# Fitting a nanobody to a PIN domain protein

How do you cover a surface that is oily in some places and charged in others? Our site offers aromatic rings, a patch of aliphatic side chains and several carboxylates. A binder has to shield the nonpolar parts from water while giving the polar groups a partner or leaving them solvated.

The target is a predicted nucleic acid-binding protein with a PIN domain, from Branchiibius hedensis: MTFWTNSAATTDVLYLDTSAFLDRLFRQKDHGAVTDALMAAQRAGEPVVSSRLLRLEARRTQLRVGADWPAMDRQVRELHLLPVNEDVWRAAFDIEVHVKTLDALHLATCRLVGARLLSSDEQLRSAAAALGVPIA

We begin with this nanobody: QVKLEESGGGLVQAGGSLRLSCAASGRTNYIYPAGWFRQTPGKERELVAAIRWLSGRTHYADSVKGRFTISRDNAKSTVYLQMNSLKPEDTAVYYCAAKLGLNSPPYWGPGTQVTVSS

The two are predicted to dock like this:
Amino acid sequence: MTFWTNSAATTDVLYLDTSAFLDRLFRQKDHGAVTDALMAAQRAGEPVVSSRLLRLEARRTQLRVGADWPAMDRQVRELHLLPVNEDVWRAAFDIEVHVKTLDALHLATCRLVGARLLSSDEQLRSAAAALGVPIA
Amino acid sequence: QVKLEESGGGLVQAGGSLRLSCAASGRTNYIYPAGWFRQTPGKERELVAAIRWLSGRTHYADSVKGRFTISRDNAKSTVYLQMNSLKPEDTAVYYCAAKLGLNSPPYWGPGTQVTVSS
């Protein structure tokens, strides 16, 4: 394996999906593990990225639970959100394991940038493992 | 599609310096990794230096460590190779390469000649 190809030993980008973001934000069951992973990435100088889907999903969750959007959006705006472009769309379309549509877009974005996945969604983590996406 | 264009090659005396640039255009949001390869006639293309776009982490061939520096400019979608202390054995065609993802096939530039005279 070389620096030119993806390897678990050489991944240096952390992909934060919406489930992990919300678990940390709302201090849900896995919030401690998510916070620990984010702090470790910060100490290592590793960028943390996500998809602009995260902002949309967070807004839909905010409306459902009645949370404070300005405060929530401040946390979202600190993230480096990658676009959902045609490359992401095609990569998501070509995923051969069953996942929900938005999860496929998250996985596709994660794979395209060679990141390891930080998620608290067990079904998404299982799909990622089946696709060879490293798990944080 | 991604298009890569190299510039900065040329003739230089041994001990001199050159800076190669590789401008990427098209769908460049996910260039990952990017790098420089070189090839002399009759030999296989070899990796010289690579950079992971998002993290900025770098890799160098042993023959160029300490002399060459790869870098990128996020705003310009451009990768650079600063080549110092050049030796005649650095003479080659230098190719820029980039991937849209670590598992995708690379895109290649047309190459630029670097010639180091003794």

Everything we say about binding, structures and outcomes alike, is computed rather than measured. Residues are numbered sequentially along each chain, without an antibody numbering scheme.

In the starting model, the nanobody's first binding loop, CDR1, lays Y30 against target L82, V88, L112 and V113. CDR2 gathers around target D12, while CDR3 and the framework help enclose target W4. A script picks the mutations, and each step builds on the best design so far.

## 1. P33A

We replace the proline at CDR1 position 33 with alanine, and the modelled interaction gets stronger. Both residues rest against target W4. Elsewhere, binder Y30 loses contact with target L112, and binder R52 with target T10, so the contacts do not explain the gain. Perhaps removing the proline ring lets the backbone settle more comfortably. We carry A33 forward.

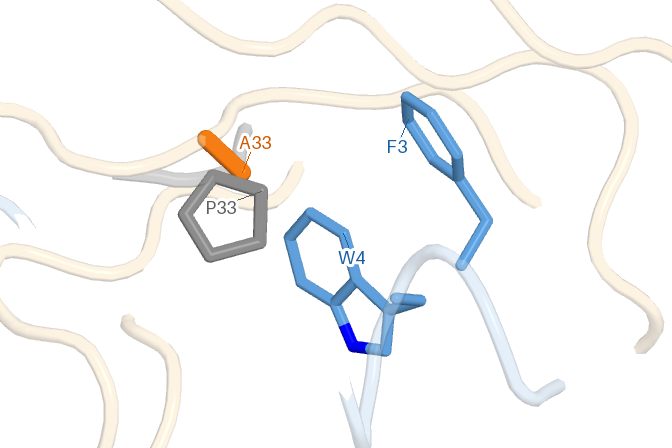
P33A beside target F3 and W4, with the old side chain in gray, the new one in orange and target residues in blue. Throughout, dashed lines are the polar contacts of just the one model drawn; only those that persist from model to model count as bonds in the text.

## 2. L54I

In CDR2, L54I scores level with the best design so far. Leucine touches target V13 and V113; isoleucine keeps both and adds target P47 and L82. This nonpolar patch seems to accept either isomer, and a longer list of neighbours brings no predicted advantage. We keep leucine.

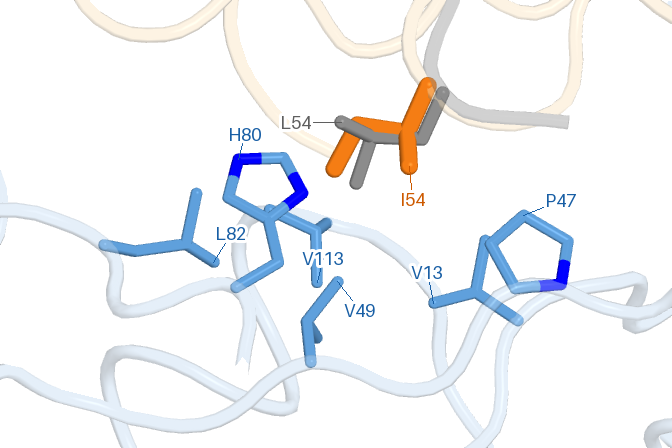
L54I among target V13, P47, V49, H80, L82 and V113.

## 3. R52Y

With R52Y, also in CDR2, the modelled interaction gets much weaker. The arginine forms a salt bridge with target D12 and a hydrogen bond to the backbone of target F3. Tyrosine cannot supply that positive charge, which is a plausible cause, though the variant has no reliable bound arrangement for us to inspect. Arginine stays.

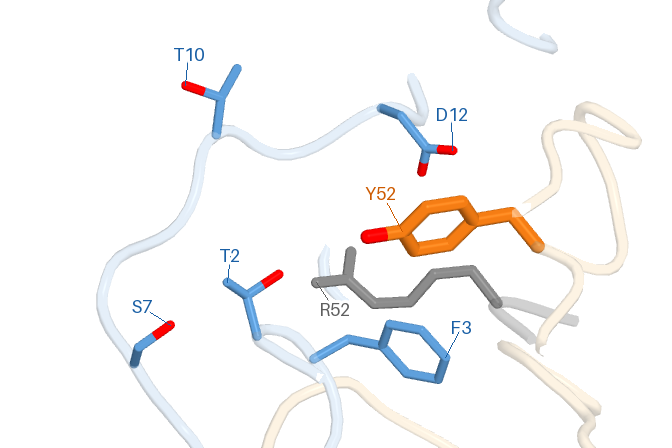
R52Y with target T2, F3, S7, T10 and D12.

## 4. G35Y and S55G

Now take G35Y in CDR1 together with S55G in CDR2. The pair scores far below the best design so far, and the model cannot place the nanobody with confidence. Binder G35 only grazes target W4, while binder S55 hydrogen-bonds to target D12 and lies against P47. A tyrosine might crowd the interface, or losing the serine hydroxyl might be costly. We cannot separate these effects, and we keep neither mutation.

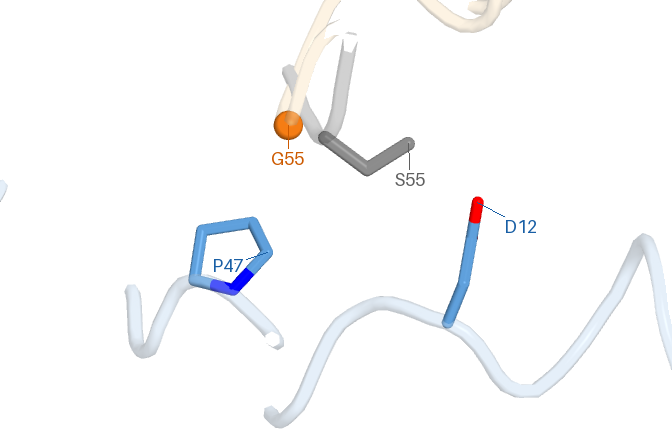
S55G next to target D12 and P47.

## 5. I51W and R57G

Combining I51W and R57G in CDR2 weakens the modelled interaction sharply. Binder I51 has only a glancing contact with target F3, whereas binder R57 makes a salt bridge with target D12. Glycine removes that charge, and tryptophan adds bulk that could disturb the loop. Either might explain why no convincing complex emerges. Both are set aside.

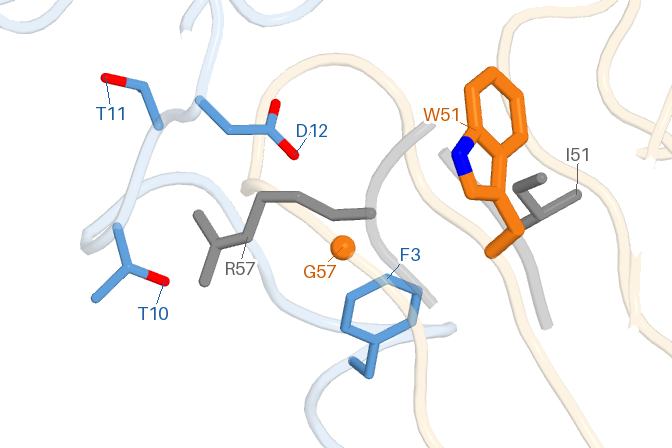
I51W and R57G laid onto the earlier design's pose, with target F3, T10, T11 and D12.

## 6. R52N

Asparagine at binder position 52 scores far below the arginine of the best design so far, and leaves the binding geometry uncertain. An amide can donate hydrogen bonds, but it is short and neutral. It probably cannot replace a side chain that reaches both the target's D12 carboxylate and its F3 backbone. We retain R52.

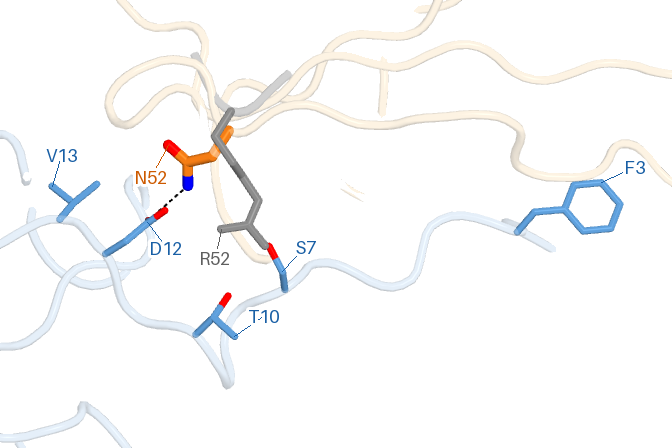
R52N with target F3, S7, T10, D12 and V13.

## 7. G101Y

Over in CDR3, G101Y leaves the modelled interaction about where it was. Glycine just brushes target L112; tyrosine lies against it and hydrogen-bonds to target D87. Meanwhile, binder L102 loses contact with target G114. Why might a new hydrogen bond bring nothing? Its partners must give up bonds to water, and the neighbouring loss may offset it too. Glycine remains.

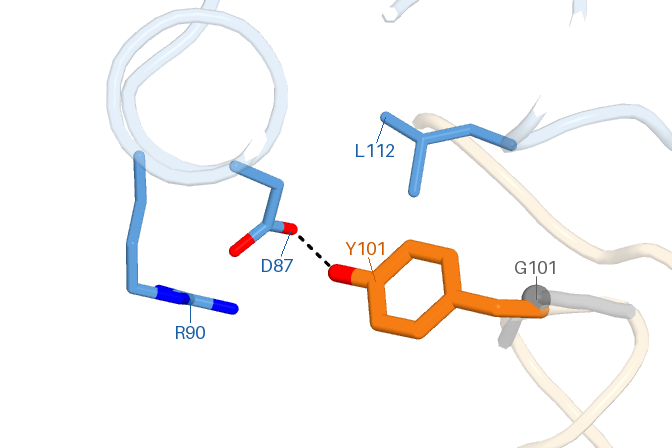
G101Y near target D87, R90 and L112.

## 8. R52L

When binder R52 becomes leucine, the modelled interaction is much weaker, with no dependable placement on the target. Leucine offers nonpolar surface, but can make neither the salt bridge to target D12 nor the side-chain hydrogen bond to target F3. Aromatic, polar and aliphatic replacements now agree, suggesting that arginine's charge and reach matter here. We discard the mutation.

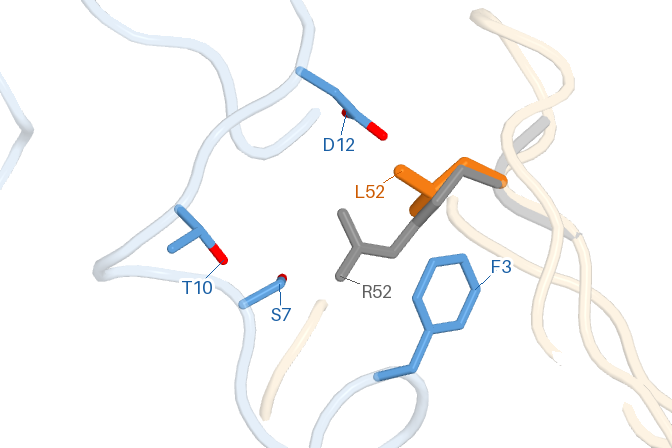
R52L superimposed on the earlier design's pose, with target F3, S7, T10 and D12.

## 9. A33G

Removing a methyl group in CDR1, A33G, scores about the same as the best design so far. Contact with target W4 becomes marginal, while binder Y30 regains target L112 and binder R52 finds the backbone of target V113. The methyl thus appears dispensable, which fits the idea that proline itself was the hindrance. We stay with alanine.

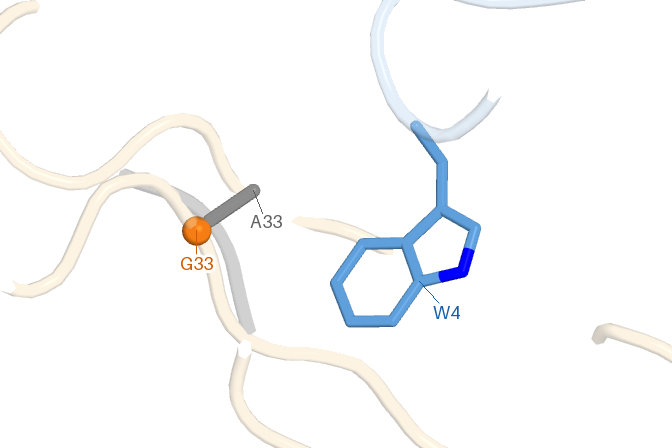
A33G beside target W4.

## 10. R57K

R57K in CDR2 makes no appreciable difference to the modelled interaction. Arginine pairs with target D12; lysine still touches D12, adds target F3, and forms its salt bridge with target E46 instead. With two carboxylates in reach, a long, positive side chain can apparently use either. The design keeps R57.

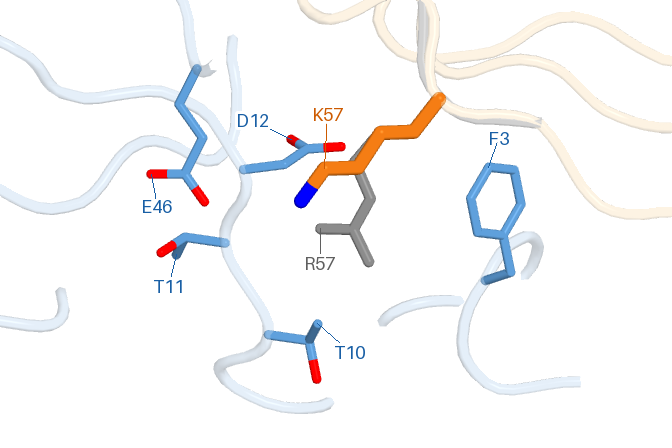
R57K with target F3, T10, T11, D12 and E46.

## 11. L54F

Phenylalanine at binder position 54 scores far below the best design so far. The ring keeps leucine's contact with target V113, loses V13, and meets target H80 and L82. Contacts even appear elsewhere, so their number is a poor guide. Since leucine and isoleucine both touch V13 and fare alike, we can infer that this patch suits a branched aliphatic group better than a broad, flat ring. L54 stays.

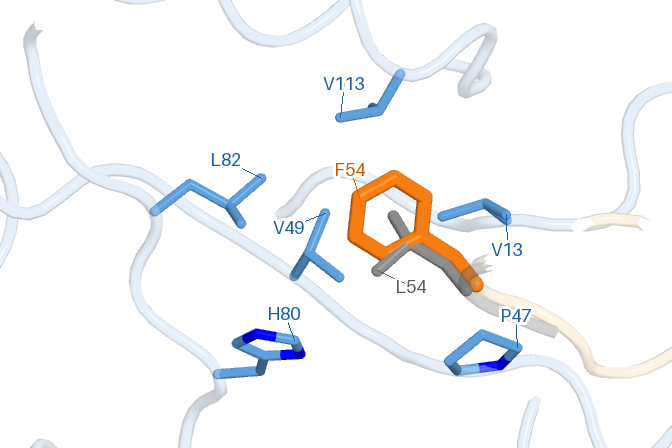
L54F among target V13, P47, V49, H80, L82 and V113.

## 12. R57Y

We put tyrosine at binder position 57, and the modelled interaction becomes far weaker. The prediction settles on no trustworthy complex, but a neutral phenol cannot reproduce the salt bridge to target D12. Recall that lysine is tolerated here: together, these results point toward a need for positive charge. We hold on to arginine.

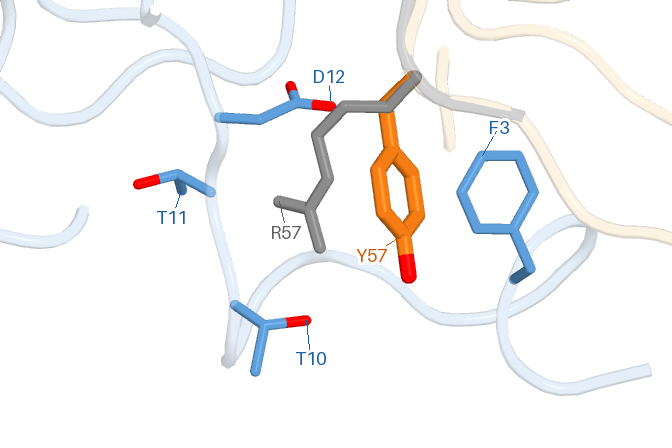
R57Y laid onto the earlier design's pose, near target F3, T10, T11 and D12.

## 13. A33Y

A33Y in CDR1 scores on a par with the best design so far. Tyrosine maintains the contact with target W4 and extends to F3, while binder L102 parts from target G114. Glycine, alanine and tyrosine span a wide range of sizes yet perform alike, so backbone behaviour is a likelier issue here than side-chain volume. We continue with A33.

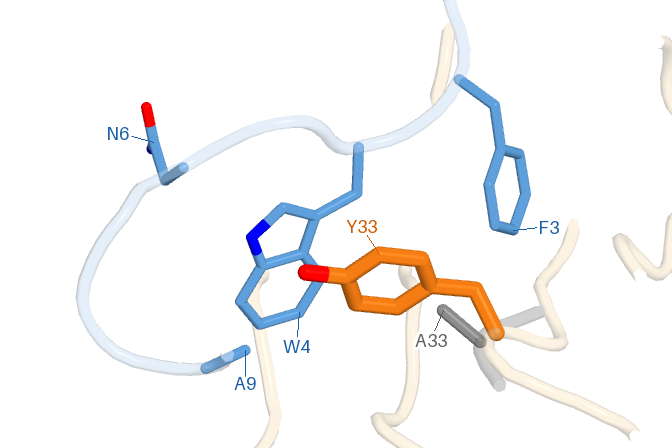
A33Y with target F3, W4, N6 and A9.

## 14. L100F

With L100F in CDR3, the modelled interaction is essentially unchanged. Either side chain merely skims target L112, and although binder Y30 regains contact with that residue, no benefit follows. Position 100 seems too peripheral for this exchange to matter, and we leave it as leucine.

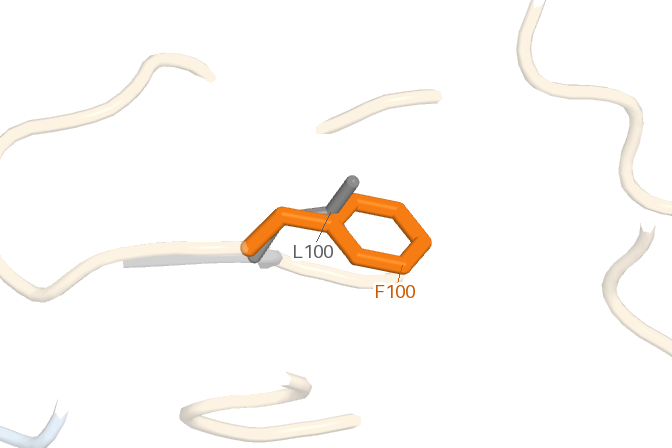
L100F, with no target residue close enough to be drawn.

## 15. I51L

The CDR2 mutation I51L scores neither clearly above nor below the best design so far. Both isomers scarcely reach target F3. Binder L102 and N103 pick up contacts with target N6, including a hydrogen bond, without a predicted gain. The similar size and chemistry probably explain the tolerance. I51 is retained.

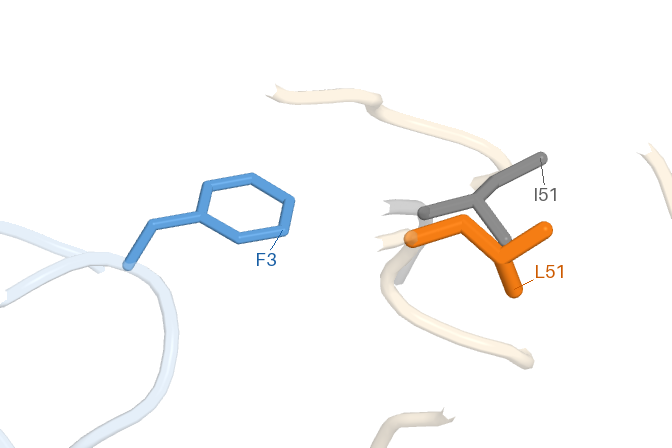
I51L near target F3.

## 16. K99E and L102K

Two CDR3 mutations come together, K99E and L102K, and the modelled interaction strengthens. Where binder K99 lay against target W4, glutamate meets target T2 and F3 and hydrogen-bonds to the F3 backbone. Binder K102 preserves leucine's contact with target G114 and adds a backbone-to-backbone hydrogen bond with target L112.

Notice that this last bond does not use the lysine's charge, so it may reflect a shift in how the loop sits. CDR1 also gains contacts, Y32 with target W4 and A33 with target F3. We cannot credit either mutation alone, and both go forward.

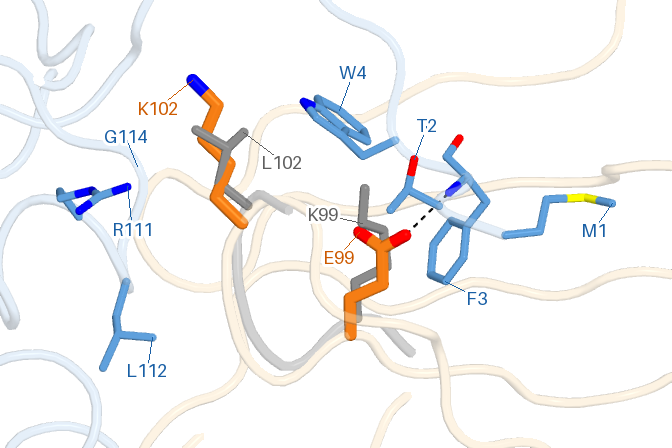
K99E and L102K with target M1, T2, F3, W4, R111, L112 and G114.

## 17. N29D

N29D in CDR1 scores above the best design so far. Aspartate keeps asparagine's contact with target P83 and adds a hydrogen bond to target N85, while binder R27 comes against target D87. A carboxylate has nearly the shape of the amide but is a better hydrogen-bond acceptor, which may suit N85. We adopt D29.

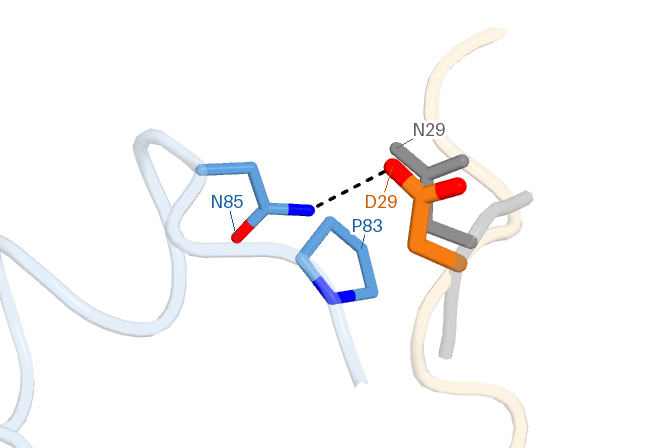
N29D beside target P83 and N85.

## What this target wants from a binder

The best design overall carries N29D, P33A, K99E and L102K: QVKLEESGGGLVQAGGSLRLSCAASGRTDYIYAAGWFRQTPGKERELVAAIRWLSGRTHYADSVKGRFTISRDNAKSTVYLQMNSLKPEDTAVYYCAAELGKNSPPYWGPGTQVTVSS

It scores far above the starting nanobody, and its interface is predicted with confidence.

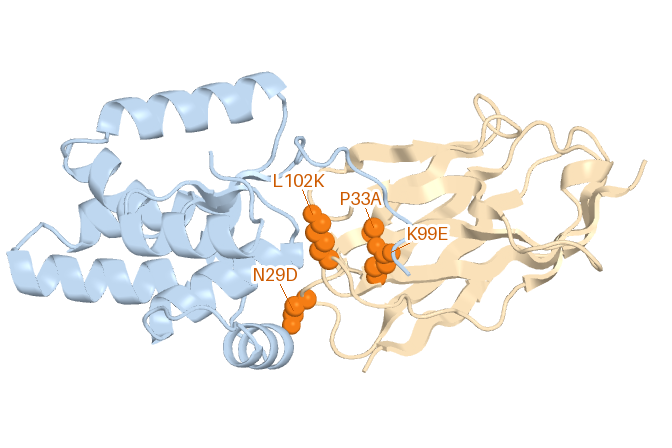
The whole final complex, with the target in pale blue, the binder in pale orange and side chains that differ from the start as orange spheres.

The predictions favor a binder that encloses the target's two N-terminal aromatic rings. In the final model, binder F37, A97 and P106 meet target F3, binder Y32, R52, R57 and H59 meet target W4, and binder A33 and A50 touch both. Binder Y30 covers the target's nonpolar patch at L82, V88, L112 and V113, although we have no mutation that tests it.

Around target D12, they favor arginine at binder position 52 and arginine or lysine at 57, with leucine or isoleucine at 54 against target V13 and V113. Binder S55 hydrogen-bonds to D12, but its separate contribution is unresolved. They also favor aspartate at binder position 29, facing target N85, and the combination of E99 and K102, which engages the target's backbone.

What should we avoid? On the binder, the models argue against proline at 33, neutral replacements at 52 or 57, and phenylalanine at 54. They also disfavor the pairs G35Y with S55G and I51W with R57G. Extra aromatic bulk at 33, 100 or 101 is tolerated, but brings no predicted gain in binding.